Fitting a nanobody to a YafQ family toxin

The surface covered by this nanobody lay across helices and a neighboring strand of a bacterial YafQ family toxin, from a type II toxin-antitoxin system. It offered a hydrophobic patch bordered by charged side chains. All structures here were modeled rather than measured, so every effect on binding should be read as a prediction.

Target sequence: MMKIRFKKSFWKYYAKLTSKQRKAVDRAIVIFRKDPFSPKLRNHSLRGKLSDERSIVAGYDLRIIFREEGGYCLVIMITVGTHDEVYK

Starting nanobody: QVQLVESGGGLVQAGDSLRVSCAGSGFIPGFSVRGWFRQAPGKEREFVASIDFDGSTNYADSVRGRFTISRDNAESMMYLQMNSLKPEDTAVYYCAAGFDIGDTYMKPSDYQYWGQGTQVTVSS

Here is the predicted structure of the unmutated complex.
Amino acid sequence: MMKIRFKKSFWKYYAKLTSKQRKAVDRAIVIFRKDPFSPKLRNHSLRGKLSDERSIVAGYDLRIIFREEGGYCLVIMITVGTHDEVYK
Amino acid sequence: QVQLVESGGGLVQAGDSLRVSCAGSGFIPGFSVRGWFRQAPGKEREFVASIDFDGSTNYADSVRGRFTISRDNAESMMYLQMNSLKPEDTAVYYCAAGFDIGDTYMKPSDYQYWGQGTQVTVSS
């Protein structure tokens, strides 16, 4: 069973989102709990295949950055924000 | 910041019903698990009930069939309907919210935010 943990940075940026954006993020996490590879999430690695960070879509122009260990035995949600904010 | 506030506690007779409520404020995620715990004098805080965002519930054996947990995500409210109350149910009742996924939500350490508690006293 997959375990999901959240870094403080995730909550810092989550709190800055609008109510509509937070609902979209919540929905993305619900989908992720069921299937992290759902086509709706467009789960992909960052900076090519050597990066340990991954991205999912969490609403219009919103991304969640995370990493996984042990084939998704543990997932760490690192941050959330717009495309421009998360690719800085 | 997240705050949880319980209400609806009181003094009732054995066999009575009581409904306690938990109001949440702040940025409580919609994917959170909500729980009720209780603590009697001289005892450790014990699990009572939990409800996941999808309505999945779990209950301690001592309350199964008598207590019903529910939530209203639109209003950030959670409720515990307590029927057929017994003197043994006397305790301070705490609501809690947990975000870490993959836990059983039966332990206090599975929850990140807590209310201040509401007293429920059941006289014989």

Residues are numbered sequentially along each chain, without an antibody numbering scheme. In the nanobody's CDR1, F27, P29, G30 and F31 faced mainly the toxin's helices. CDR2 placed D52 and F53 beside toxin R33, while CDR3 set F99 against toxin W11 and ran D100, I101 and D103 along the strand containing toxin I4 and R5. Every mutation was made in the nanobody, on the best version so far, called the working design.

The first mutant, D100E, was computed to be unfavorable and was set aside. The aspartate had rested against toxin R5, and glutamate, longer by one methylene, kept that contact and formed a salt bridge with the arginine. The contacts did not explain the decline, a reminder that a new charge pair need not improve a design.

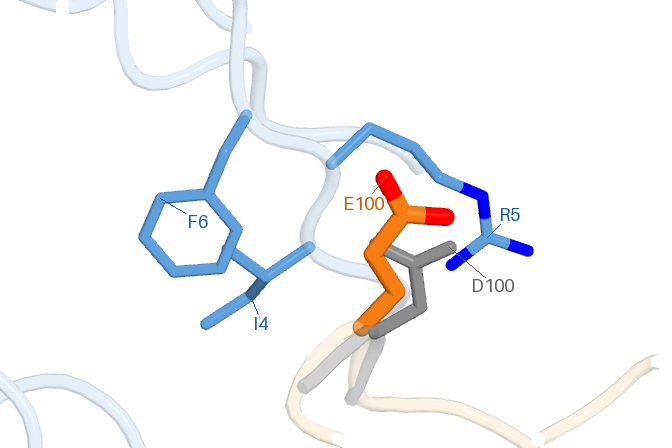
D100E beside toxin I4, R5 and F6, with the old side chain in gray, the new one in orange and toxin residues in blue. Here and below, any dashes link polar atoms that lie close in one sampled model; the text counts only contacts that most of the models share.

With K107S, predicted affinity rose, and this mutant became the working design. Neither lysine nor serine at this CDR3 position made a lasting contact with the toxin. An indirect effect on loop shape or overall charge was possible, but the contacts offered no explanation.

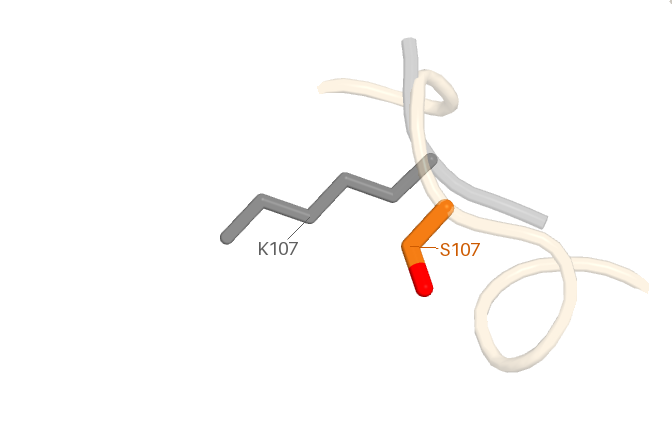
K107S, with no toxin residue near enough to be drawn.

Combining F31I, D52G, F99I and G102Y sent computed binding sharply down. F31 had nestled among toxin F6, W11, D26 and I29, and isoleucine no longer reached W11, although I99 still did. G52 lost the salt bridge to toxin R33, while Y102 gained a backbone hydrogen bond with that arginine. The nanobody shifted, and its I101 and D103 lost their polar links to toxin R5. No one mutation could be blamed from this mutant alone.

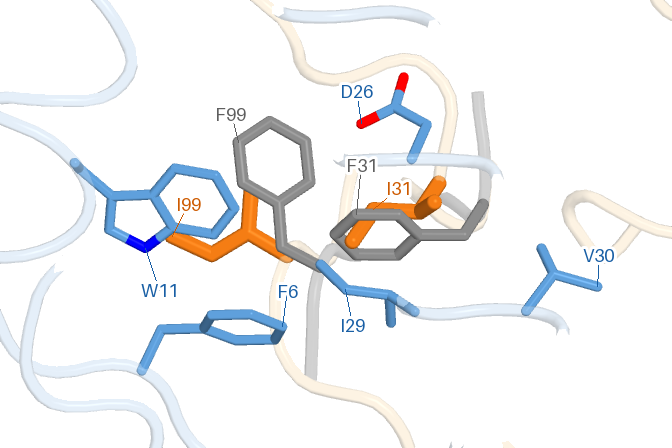
F31I and F99I near toxin F6, W11, D26 and I29.

The set F27G, G30D, F31D and D52N was predicted to destabilize the complex greatly. It removed the F27 ring from toxin Y14, A15 and R22, took the F31 ring from the hydrophobic patch, and neutralized the partner of toxin R33. It also introduced two carboxylates that might have repelled toxin D26. The mutant could not be placed reliably, so its new contacts were unknown.

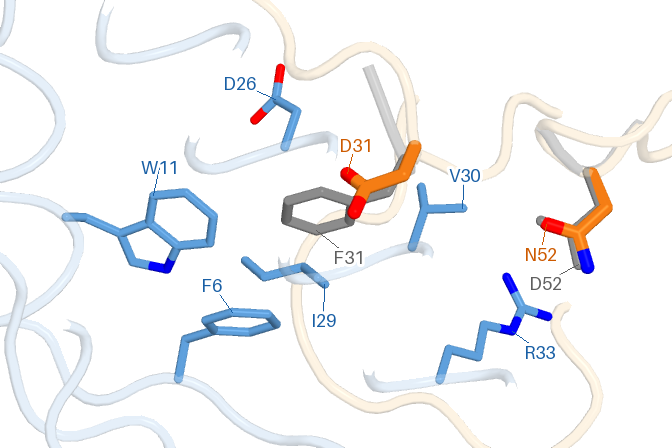
F31D and D52N overlaid on the earlier design's pose, near toxin W11, D26, I29 and R33.

F31E alone made predicted affinity fall steeply, and no dependable binding arrangement emerged. Phenylalanine had occupied a largely nonpolar site formed by toxin F6, W11 and I29, with D26 alongside. A glutamate there would probably have had to shed water while sitting next to another negative charge.

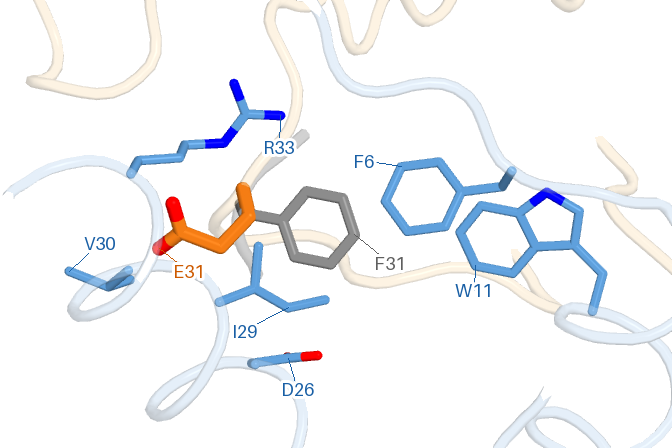
F31E among toxin F6, W11, D26 and I29.

The mutation I101L was computed to be favorable and joined K107S in the working design. Leucine preserved the main-chain hydrogen bond and side-chain contact with toxin I4, as well as the backbone hydrogen bond with R5, but gave up isoleucine's contact with R33. Moving the branch one carbon outward may have eased the fit beside the strand, though no added contact at this position accounted for the gain.

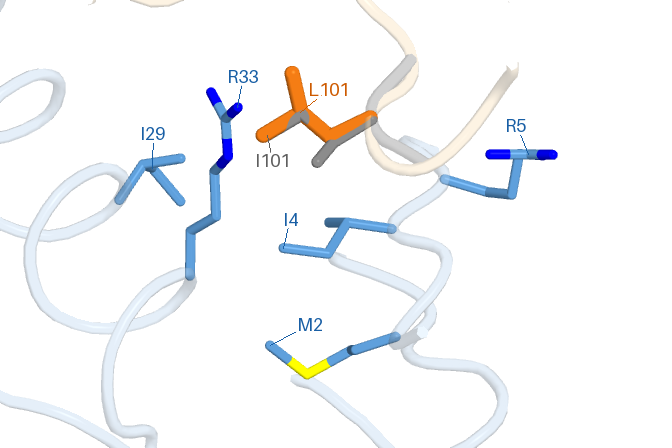
I101L near toxin I4, R5, I29 and R33.

Tested alone, G102Y was strongly unfavorable in the computation. Glycine had only grazed the toxin's first three residues, whereas tyrosine leaned on K3 and made a backbone hydrogen bond with R33. Its CDR3 neighbors found new contacts too, but toxin R5 lost its backbone hydrogen bond with nanobody L101 and its salt bridges with D103 and D100, the latter present in the working design by this stage. The bulky residue seemed to have rearranged a loop that relied on glycine's small size or flexibility.

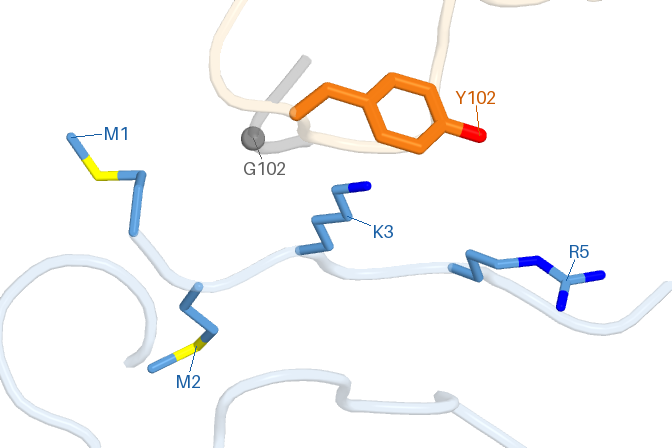
G102Y beside toxin M1, M2, K3 and R5.

Computed binding went far down when P29I, F31I, D100Y and L101F were introduced together. The original residues had engaged both the patch around toxin W11 and the strand at I4 and R5. With both regions altered and no trustworthy model of the complex, the individual effects could not be separated.

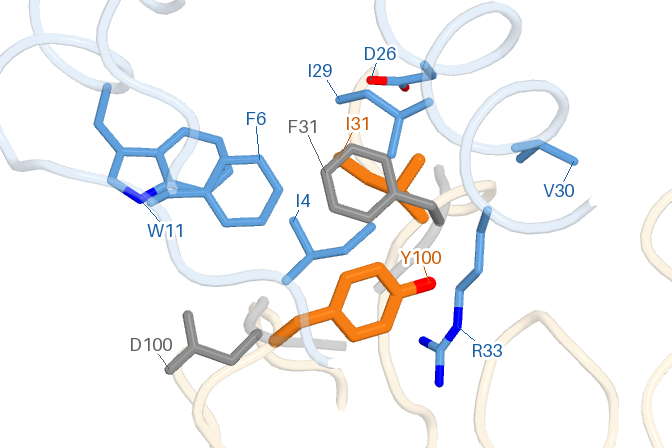
F31I and D100Y with toxin I4, F6, W11 and I29.

For L101V, predicted affinity fell by a large margin. Valine retained leucine's hydrogen bonds and its contact with toxin I4, and it touched R33 as isoleucine had. The contacts therefore did not explain the loss. With one carbon fewer than either leucine or isoleucine, valine may have filled the space less completely.

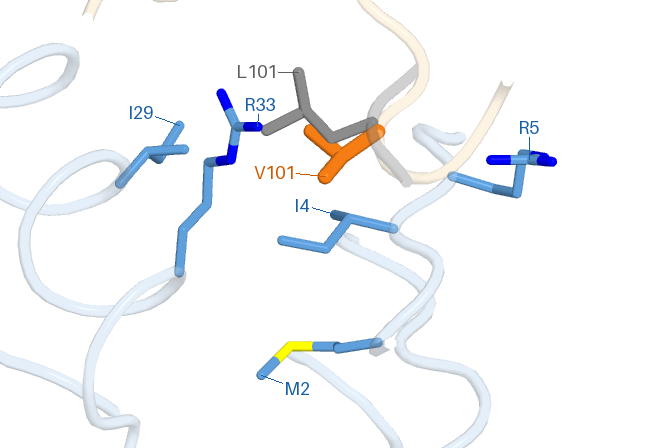
L101V near toxin I4, R5, I29 and R33.

In CDR2, D52Y was predicted to destabilize the complex severely. Aspartate had formed a salt bridge with toxin R33, and tyrosine found no consistent partner. The lost charge pair may have contributed, but so may the difficulty of housing a large ring in place of a short side chain.

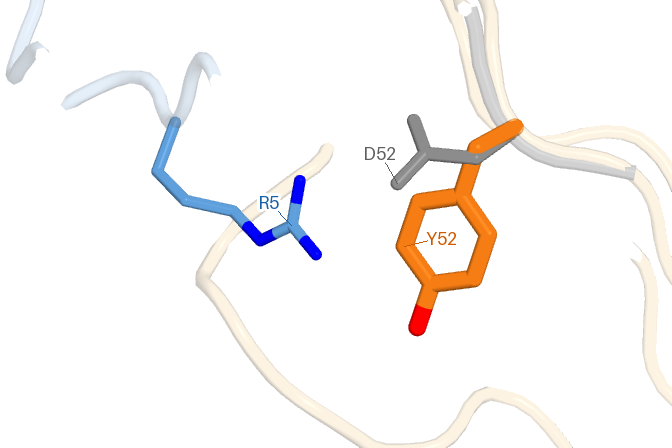
D52Y near toxin R5, with the old nanobody overlaid on the new pose.

F27Y left computed binding essentially unchanged, and the working design kept phenylalanine. Both rings lay against toxin Y14, A15 and R22. The site apparently had room for the added hydroxyl but drew no benefit from it.

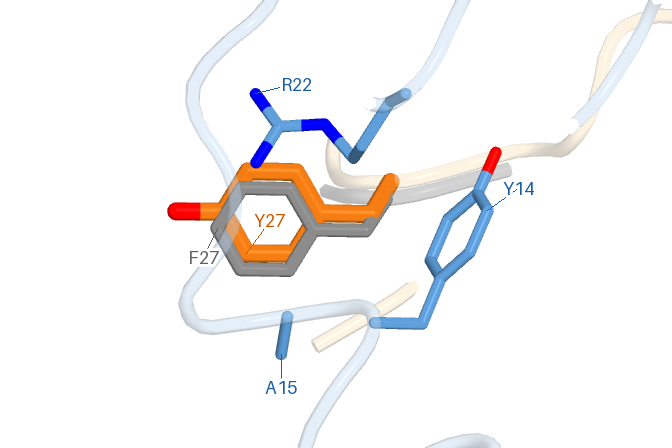
F27Y against toxin Y14, A15 and R22.

The P29N mutant was computed to be highly unfavorable. Proline had rested on toxin W11, whereas asparagine made no stable contact. The change spread through CDR1: F27 left toxin R22 and picked up W11, F31 reached toxin Y14, and G30 lost its backbone hydrogen bond to toxin D26. Proline probably supplied both a nonpolar face for the tryptophan and a restraint on loop shape.

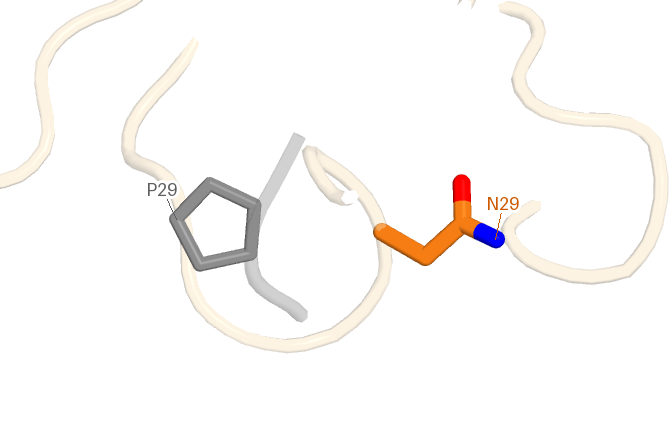
P29N with the old nanobody overlaid on the new pose and no toxin residue near enough to be drawn.

Predicted affinity dropped sharply with F31K. Lysine stayed in touch with toxin D26 but lost the ring's contacts with F6, W11 and I29, and nanobody G30 lost its hydrogen bond to D26. New contacts from nanobody F53 and L101 did not compensate. Since both charges had now fared badly at position 31, the site appeared to favor a hydrophobic side chain despite the nearby aspartate.

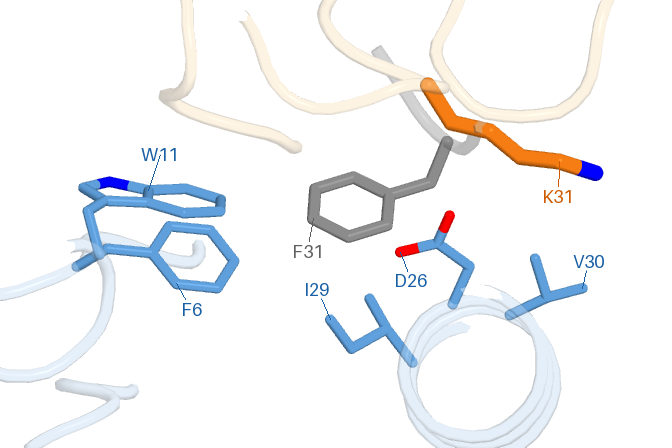
F31K among toxin F6, W11, D26 and I29.

P29R was predicted to be strongly destabilizing. In place of proline's contact with toxin W11, the modeling gave no reliable placement for the nanobody. Arginine and asparagine differ in length and charge, so their shared result suggested that the loss of the compact, rigid proline was what mattered.

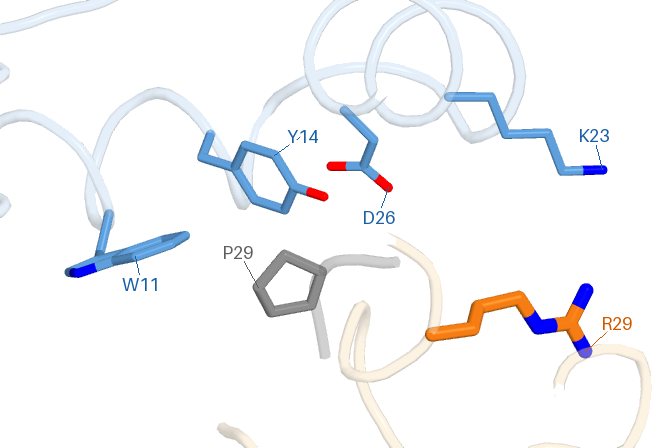
P29R overlaid on the earlier design's pose, near toxin W11, Y14, K23 and D26.

A mutant carrying F31M, F53M, L101Q and D103T showed a large fall in computed binding. It replaced the rings that met the hydrophobic patch and toxin V30, made the side chain facing toxin I4 polar, and removed a carboxylate then paired with toxin K3 and R5. Any of these could have been costly, and the modeled complex was too uncertain to distinguish them.

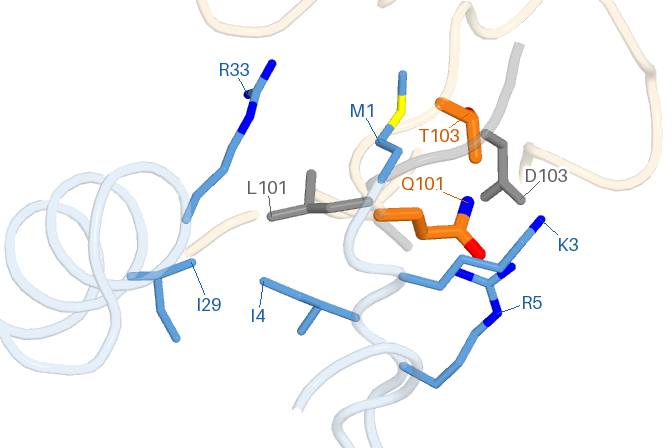
L101Q and D103T overlaid on the earlier design's pose, near toxin K3, I4, R5 and R33.

With D100S, computed binding went down steeply. Serine still touched toxin R5 but could not form aspartate's salt bridge, and added contacts from nanobody P29 to toxin Y14 and from L101 to toxin F6 did not make up for it. Charge alone was an incomplete explanation, because glutamate had also been unfavorable in the starting design. The position seemed to prefer a negative charge on a short side chain.

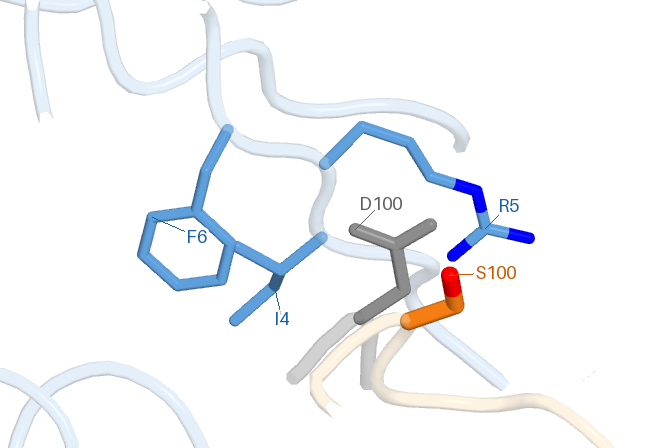
D100S beside toxin I4, R5 and F6.

The combination of G30R, D54E, G98A and L101I was predicted to stabilize the complex and became the working design. R30 kept the backbone hydrogen bond to toxin D26 and now also lay against that residue, a plausible place for a positive side chain. E54 just brushed toxin K34, where aspartate had lacked a regular partner, and position 98 made no lasting contact before or after. The restored I101 kept its links to the strand and regained toxin R33. Nanobody D52 lost its salt bridge to R33, suggesting that this pair was dispensable here and might not wholly explain the D52Y result. None of the four mutations could be credited individually, least of all the return to isoleucine, which had earlier trailed leucine.

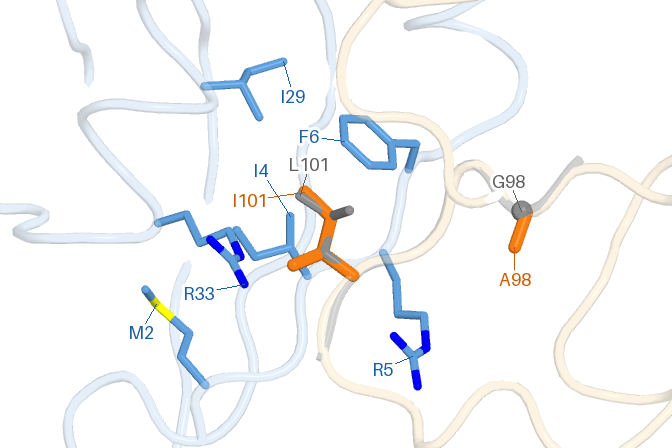
L101I and G98A near toxin I4, R5, F6 and R33.

This last mutant was the best design overall, with predicted binding far better than that of the starting nanobody. It carried G30R, D54E, G98A and K107S, position 101 having returned to its original residue, and its interface was modeled with confidence.

Final nanobody: QVQLVESGGGLVQAGDSLRVSCAGSGFIPRFSVRGWFRQAPGKEREFVASIDFEGSTNYADSVRGRFTISRDNAESMMYLQMNSLKPEDTAVYYCAAAFDIGDTYMSPSDYQYWGQGTQVTVSS

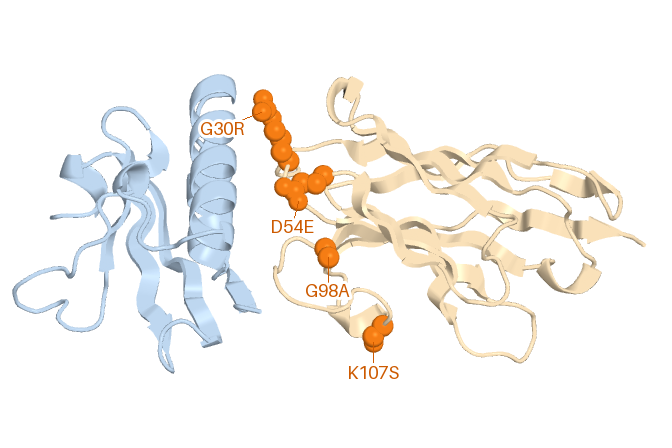
The final complex, with the toxin in pale blue, the nanobody in pale orange and side chains that differ from the start as orange spheres.

The predictions favored a binder that met the toxin's hydrophobic patch with nonpolar rings: phenylalanine at 31 among toxin F6, W11 and I29, proline at 29 against W11, and phenylalanine or tyrosine at 27 beside Y14, A15 and R22. Nanobody F53 and F99 extended this surface and R30 lay against toxin D26, though none of the three was tested alone. Along the toxin's strand, the preferred pattern was aspartate at 100, leucine or isoleucine at 101 and glycine at 102, with the backbone bonded to toxin I4 and both D100 and D103 paired with toxin R5. The changes to avoid, by the same predictions, were a charge at 31, a polar replacement for proline 29, a longer or uncharged side chain at 100, valine at 101, and tyrosine at 52 or 102.